Our target is the tail protein from Chloroflexi bacterium RBG_13_51_18, or possibly one domain of it.

Target sequence: MKDVGMVRHIVPLLGPIQKTATFSTKGCKLSKFMSAMFLVLLGAMDTDSFVMTVQASADVNLGTPTALAFSYRLTAAAGTDTLGDLTAVAASGLTLAHATFDNKAVIVEVDGAELTDAKPYVGLTFTDPGNADAVIGVVALLKPRYPQATNDGALT

Starting minibinder sequence: HDREEEREMMMEILQAMIVLNEQMMEVLDERIKKVARRLKKAKGKGGGKKRIKALKAREKRLKKQRKAAEKMKKQAEAALKKLQ

Backbone model:
Amino acid sequence: MKDVGMVRHIVPLLGPIQKTATFSTKGCKLSKFMSAMFLVLLGAMDTDSFVMTVQASADVNLGTPTALAFSYRLTAAAGTDTLGDLTAVAASGLTLAHATFDNKAVIVEVDGAELTDAKPYVGLTFTDPGNADAVIGVVALLKPRYPQATNDGALT
Amino acid sequence: HDREEEREMMMEILQAMIVLNEQMMEVLDERIKKVARRLKKAKGKGGGKKRIKALKAREKRLKKQRKAAEKMKKQAEAALKKLQ
Repeated sequence: MKDVGMVRHIVPLLGPIQKTATFSTKGCKLSKFMSAMFLVLLGAMDTDSFVMTVQASADVNLGTPTALAFSYRLTAAAGTDTLGDLTAVAASGLTLAHATFDNKAVIVEVDGAELTDAKPYVGLTFTDPGNADAVIGVVALLKPRYPQATNDGALT
Repeated sequence: HDREEEREMMMEILQAMIVLNEQMMEVLDERIKKVARRLKKAKGKGGGKKRIKALKAREKRLKKQRKAAEKMKKQAEAALKKLQ
């Protein structure tokens, strides 16, 4: 099994906890990783919704963030063995309407190439549009970068 | 990019789904107990109809959420076993 470097690192970002206001996860530094997947487990948001954005930042707490476009897959409990179609989302974010997203999992995919050296941390921000009262959990799965080989100048 | 890499990615997702849903059920169990106590107290004091209705609705949504987490965990476990 020589390519074990492809095993993703599992990083808990937010254990399931009740959220009633705008919040962000911690950021994952993608300097050593090719990509991040965020597994977002959504409870019930009552009659409201969150808007979920992907934010890049210079710091782990996502200060002074820059929103990124991203892609996601929605998984129902019945579809956990088959990933849904990949759907593109603009930087303004994905509205997690309660009628569609309550009690679902969302898989967010972010390519590390979309981050700059100045803002290597990536995480999620959830905007609370009112009295939303949801239990939300987030885990990141980070794909390691392979070492770059210098083939033509190996002597150097 | 090969099928073994895709299989490994799916296994990683399923493992994370199992753990996260287990944690979700633990949190929901505690919250259901709290809402049930508040509902019983509100009924005992002759609480307002609006408050009782709100507490019943919240209890129902939490129980549904817990059931969905349990189902998602079981399906992820079955899918993971199939891939192993």

Every structure and binding effect here is a computer prediction, and none has been measured.

## Step 1: Position 64

We begin with lysine 64 to glutamine, in the binder's second helix, and predicted binding holds steady. Neither side chain keeps a lasting contact with the target, which may be why the charge matters so little. The starting design remains our incumbent, the best design so far and the one each step builds on.

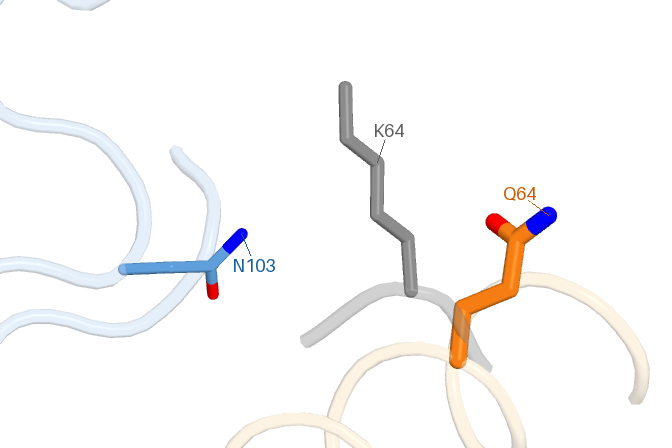
Lysine 64 to glutamine near target Asn103, with the old side chain in gray, the new one in orange and target residues in blue. The close-ups each come from a single predicted structure, whose polar contacts are dashed; the text counts only contacts that most of the models share.

## Step 2: Position 20

Carrying leucine 20 to tryptophan, the binder is predicted to bind worse than the incumbent. Leu20, in the first helix, nestles against the target's Pro16, Leu39, Leu41, Gly137 and Val139. The variant cannot be placed reliably, so we have no new contacts to read. Presumably the large indole ring does not fit where leucine does. We keep leucine.

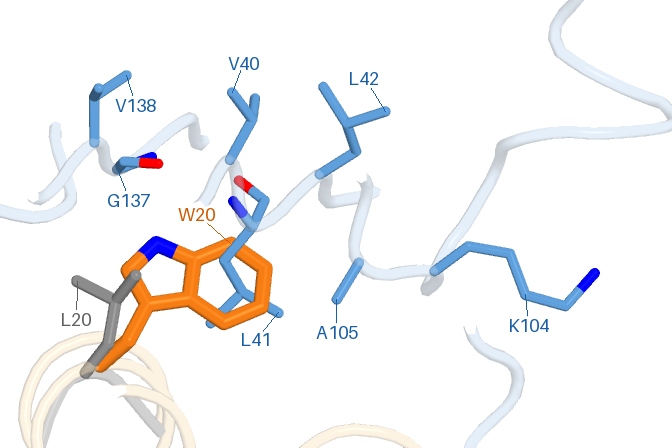
Leucine 20 to tryptophan, overlaid on the earlier design's pose, near target Leu41, Ala105 and Gly137.

## Step 3: Positions 24 and 71

With methionine 24 to leucine and lysine 71 to arginine, modelled engagement of the target wanes. Met24, one turn along from Leu20, lies against the target's Pro16, Leu41 and Val135, while Lys71 in the second helix has no stable partner. The variant's placement is uncertain. I would suspect the shorter, branched leucine, but we cannot separate the mutations, and neither is kept.

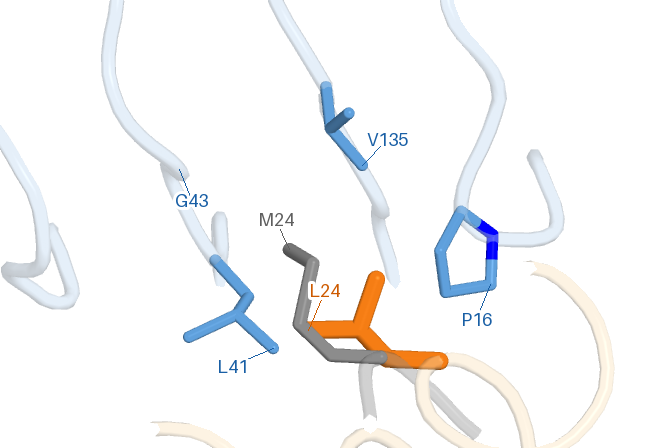
Methionine 24 to leucine, with target Pro16, Leu41, Gly43 and Val135.

## Step 4: Positions 27 and 75

Next come valine 27 to isoleucine and glutamine 75 to leucine, and predicted binding deteriorates. In the first helix, Val27 touches target Pro16. In the second, Gln75 rests on target Ala78 and hydrogen-bonds to its backbone, which a leucine side chain cannot do. That loss is a plausible cause, but with paired mutations and no dependable structure it remains a guess. The incumbent stays.

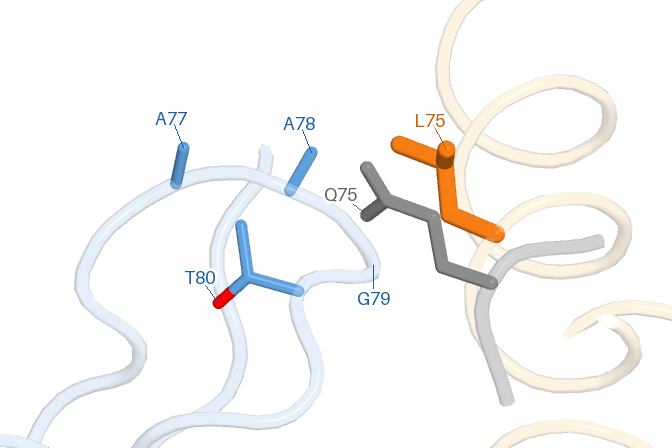
Glutamine 75 to leucine beside the target loop from Ala77 to Thr80.

## Step 5: Position 28

Carrying leucine 28 to tyrosine, the binder is expected to bind better than the incumbent. Leu28, in the first helix, only grazes target Val135, whereas tyrosine settles against it. The longer, flat side chain probably closes a gap and covers more nonpolar surface. This variant becomes the incumbent.

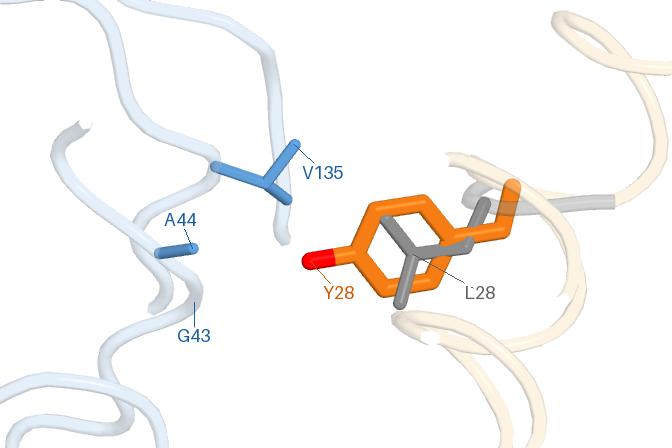
Leucine 28 to tyrosine, with target Gly43, Ala44 and Val135.

## Step 6: Position 68

With alanine 68 to glycine, computed engagement falls sharply. Ala68, in the second helix, just brushes target Asn103. Glycine loses that touch, and the binder's Arg31 also loses its contact with target Gln18. These seem small changes for such a drop. Glycine makes helices more flexible, so the cost may lie in the binder's own structure. Alanine stays.

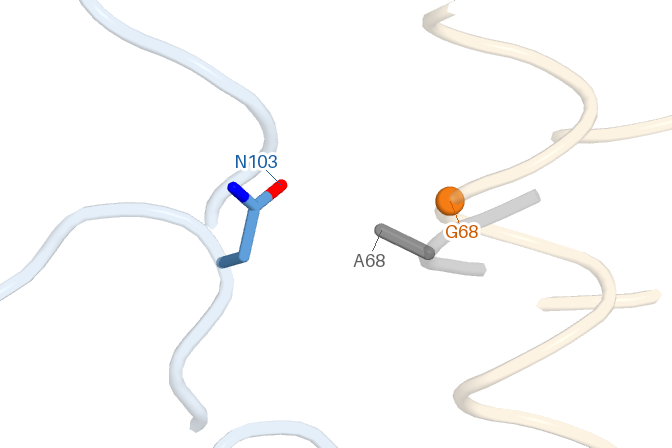
Alanine 68 to glycine beside target Asn103.

## Step 7: Position 20

Now we try leucine 20 to arginine, and predicted binding deteriorates greatly. In place of leucine's contacts around target Leu39, Leu41 and Val139, we get no trustworthy arrangement at all. Burying a charge among such side chains is usually costly. Together with the tryptophan result, this suggests a site that needs something both nonpolar and modest in size. We retain Leu20.

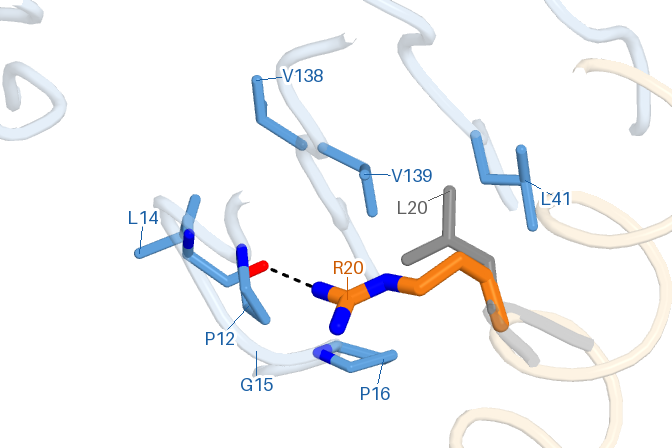
Leucine 20 to arginine, with target Pro16, Leu41 and Val139.

## Step 8: Position 72

Carrying methionine 72 to isoleucine, the binder is predicted to bind far worse. Met72 reaches from the second helix to the target's Leu41 and Lys104. Isoleucine meets Asn103 instead, and the binder's Leu20 loses touch with target Gly137. Both side chains are hydrophobic, so shape is the likely issue: isoleucine branches close to the backbone and lacks methionine's flexible reach. We discard the mutation.

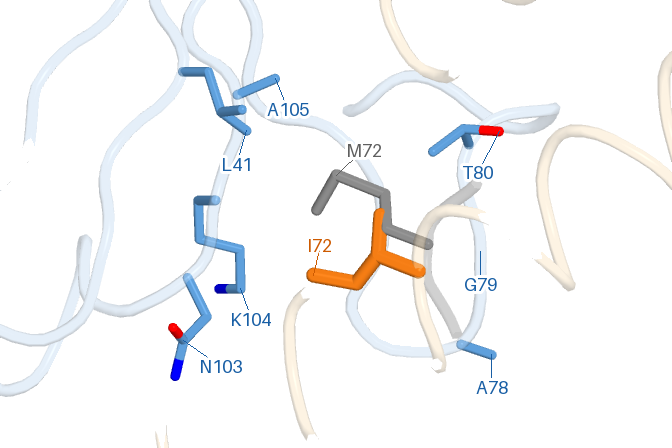
Methionine 72 to isoleucine, with target Leu41, Asn103 and Lys104.

## Step 9: Positions 12 and 14

With glutamate 12 to aspartate and leucine 14 to isoleucine, both in the first helix, modelled engagement persists essentially unchanged. Glu12 lies against target Arg8, forming a salt bridge and a hydrogen bond to its backbone. The shorter aspartate only skims Arg8 and target Leu141. Leu14 has no regular partner, and isoleucine lightly touches the target's Thr80 and Asp81. The bonds to Arg8 may be dispensable, or the mutations may offset each other. Neither goes forward.

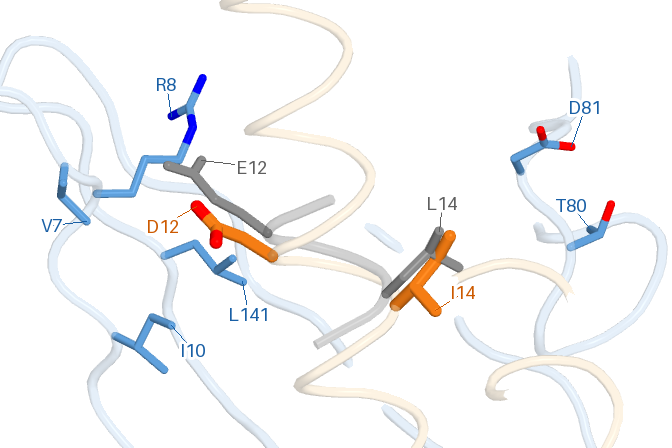
Glutamate 12 to aspartate and leucine 14 to isoleucine, with target Arg8, Thr80, Asp81 and Leu141.

## Step 10: Position 12

Here we make glutamate 12 to glutamine, and predicted binding improves over the incumbent. Glutamine gives up the salt bridge, but still rests against target Arg8 and hydrogen-bonds to its backbone. Elsewhere, the binder's Leu83 gains a contact with target Asp81. A neutral amide may be easier to shield from water than a carboxylate, though the contacts do not establish why it wins. Gln12 joins Tyr28 in the new incumbent.

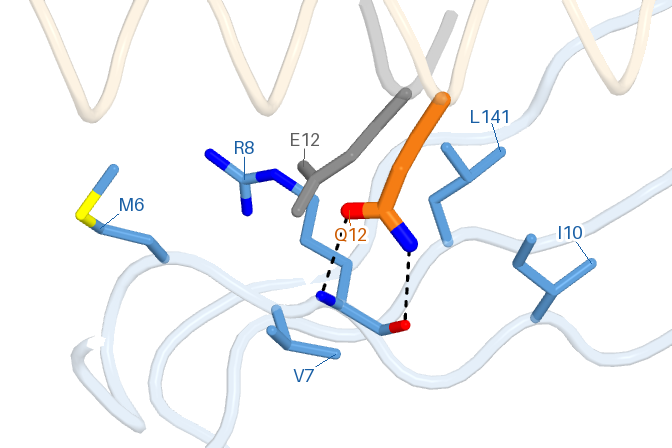
Glutamate 12 to glutamine, with target Val7, Arg8, Ile10 and Leu141.

## Step 11: Positions 16 and 17

Carrying alanine 16 to leucine and methionine 17 to isoleucine, the binder is expected to bind better. Both sit in the first helix, facing the target's strands. Ala16 scarcely reaches target Leu39 and Val139, while leucine fits against both and extends to Leu141. Ile17 keeps methionine's contacts with target Leu39 and Thr75 and adds Ala105.

There are losses too: the binder's Gln12 eases away from target Arg8, and its Leu20 from Gly137. Fuller hydrophobic coverage seems to outweigh them, although we cannot credit either mutation alone. Both enter the incumbent.

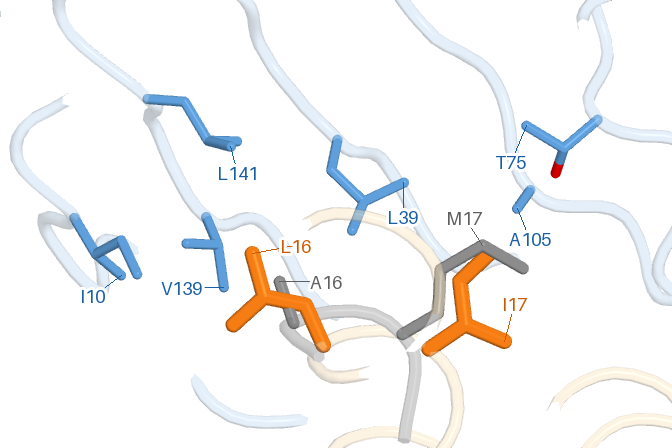
Alanine 16 to leucine and methionine 17 to isoleucine, with target Leu39, Thr75, Ala105, Val139 and Leu141.

## Step 12: Positions 10 and 79

With methionine 10 to lysine and alanine 79 to threonine, computed engagement stays about level. Met10, in the first helix, leans on the target's Asp81 and Leu83, while lysine only grazes that leucine. In the second helix, position 79 trades faint contact with target Thr80 and Asp81 for faint contact with Gly79. This loop appears fairly tolerant, but we adopt neither mutation.

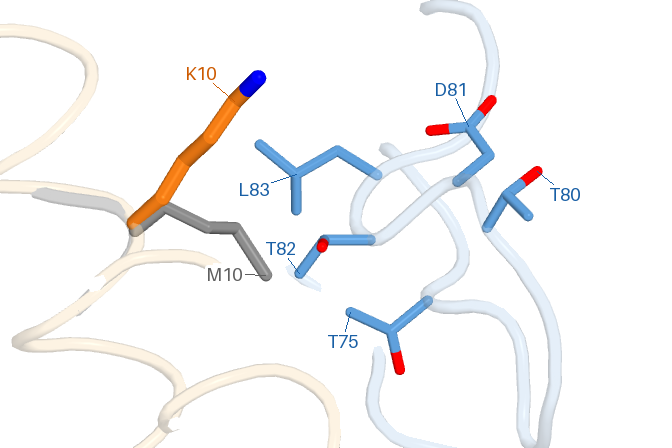
Methionine 10 to lysine, with target Thr80, Asp81 and Leu83.

## Step 13: Position 8

We turn to glutamate 8 to valine, early in the first helix, and predicted binding holds steady. Glu8 hardly meets target Val7, whereas valine sits against both Met6 and Val7. The binder's Glu4 also picks up target Met6, and its Gln12 picks up Val7 and Arg8. So extra contacts need not bring a gain, perhaps because this end of the target chain is mobile. The incumbent stands.

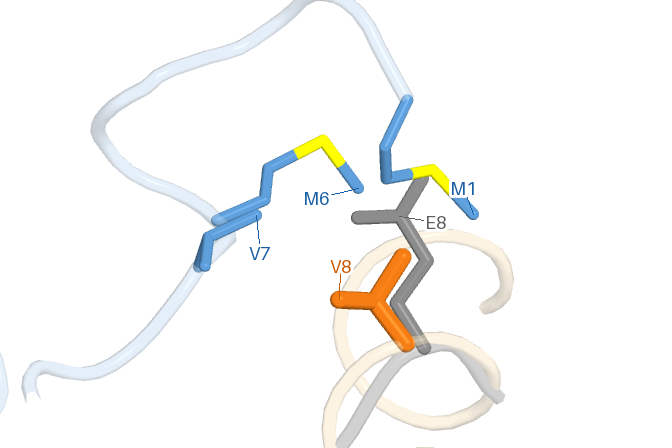
Glutamate 8 to valine, with target Met1, Met6 and Val7.

## Step 14: Position 15

Carrying glutamine 15 to aspartate, the binder is predicted to bind much like the incumbent. Although this first-helix position is next to Leu16, neither side chain holds on to the target. The new charge probably stays in water, and we keep glutamine.

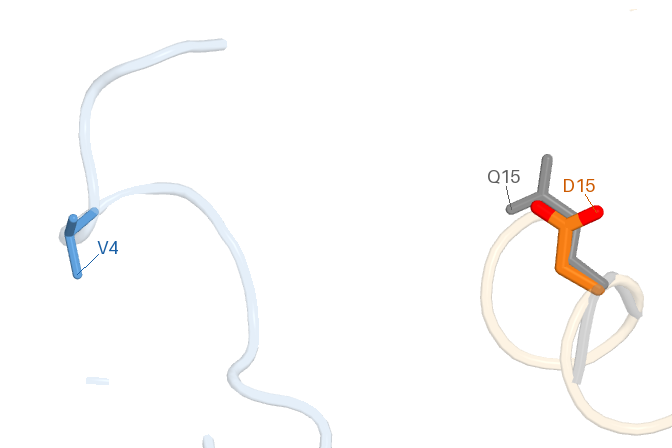
Glutamine 15 to aspartate near target Val4.

## Step 15: Position 24

With methionine 24 to tryptophan, modelled engagement drops steeply. In the incumbent, Met24 contacts the target's Pro16, Leu41, Gly43 and Val135. Tryptophan keeps Pro16 and Leu41, exchanges the others for Gly137, and the binder shifts position.

The second helix finds new partners, with Arg61 meeting target Gln18, Gln65 meeting Val135, and Lys64 forming a salt bridge with Asp46. But the first helix loses Glu5's salt bridge with target Lys143, Leu16's contact with Val139 and Leu20's with Pro16. The bulky ring seems to lever that helix out of place. Methionine stays.

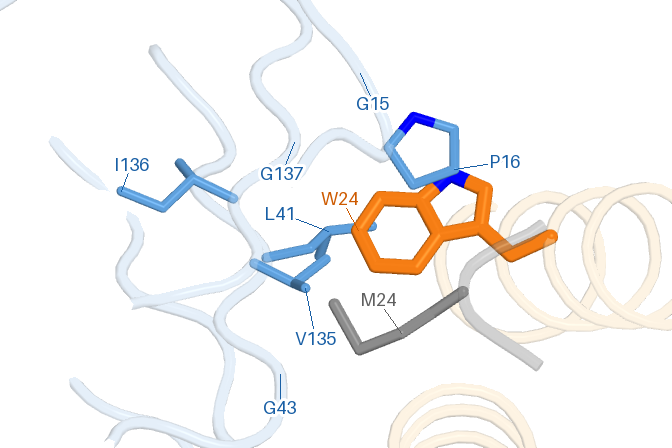
Methionine 24 to tryptophan, with target Pro16, Leu41, Val135 and Gly137.

## Step 16: Positions 12 and 48

For glutamine 12 to leucine with glycine 48 to serine, predicted binding holds steady. By now Gln12 only brushes the target's Val4, Gly5, Arg8, Ile10 and Leu141. Leucine makes firmer contact with Leu141, but the binder's Glu5 loses its salt bridge to target Lys143 and its Leu16 loses Val139, so the changes may cancel. Position 48, in the loop between the helices, has no lasting target contact either way. Neither mutation is kept.

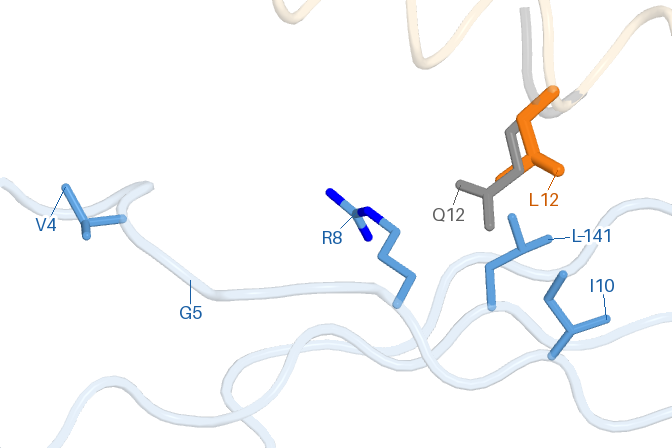
Glutamine 12 to leucine, with target Arg8, Ile10 and Leu141.

## The design and its target

Our best design carries glutamate 12 to glutamine, alanine 16 to leucine, methionine 17 to isoleucine and leucine 28 to tyrosine. It is predicted to bind far better than the starting design, and its interface is modelled with confidence.

Final sequence: HDREEEREMMMQILQLIIVLNEQMMEVYDERIKKVARRLKKAKGKGGGKKRIKALKAREKRLKKQRKAAEKMKKQAEAALKKLQ

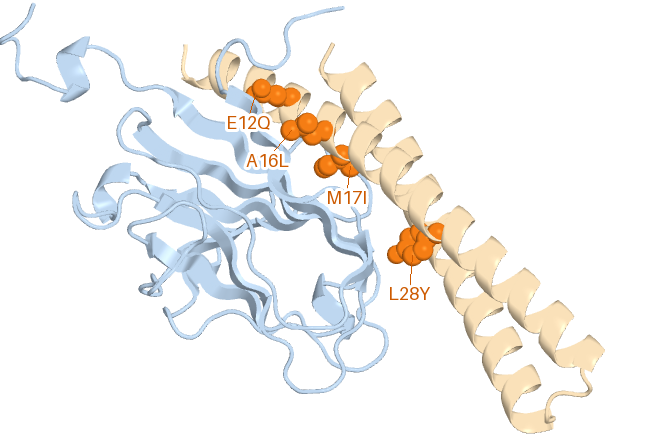
The final complex, with the target in pale blue, the binder in pale orange and the mutated side chains as orange spheres.

So what does this target want? The predictions favor a hydrophobic stripe along the first helix. The binder's Met9 and Ile13 cover target Met37, and its Leu16, Ile17 and Leu20 surround target Leu39, with the leucines also reaching Val139. Farther along, Met24 lies on target Pro16 and Leu41, and the aromatic Tyr28 on Val135. From the second helix, the predictions favor a long, flexible methionine at 72, reaching target Leu41 and Lys104, and helix-friendly alanine at 68.

Around this core, neutral glutamine is favored over glutamate at binder position 12. The model also shows salt bridges from the binder's Glu5, Arg61 and Lys82 to the target's Lys143, Asp46 and Asp81, respectively, though no step tests them directly. Binder positions 8, 15 and 64 appear tolerant.

The predictions argue against tryptophan at 20 or 24, arginine at 20, glycine at 68 and isoleucine at 72. Less firmly, since each came with another mutation, they discourage leucine at 24 or 75 and isoleucine at 27. Overall, they favor filling gaps along the target's hydrophobic face while preserving the side chains that already fit it closely.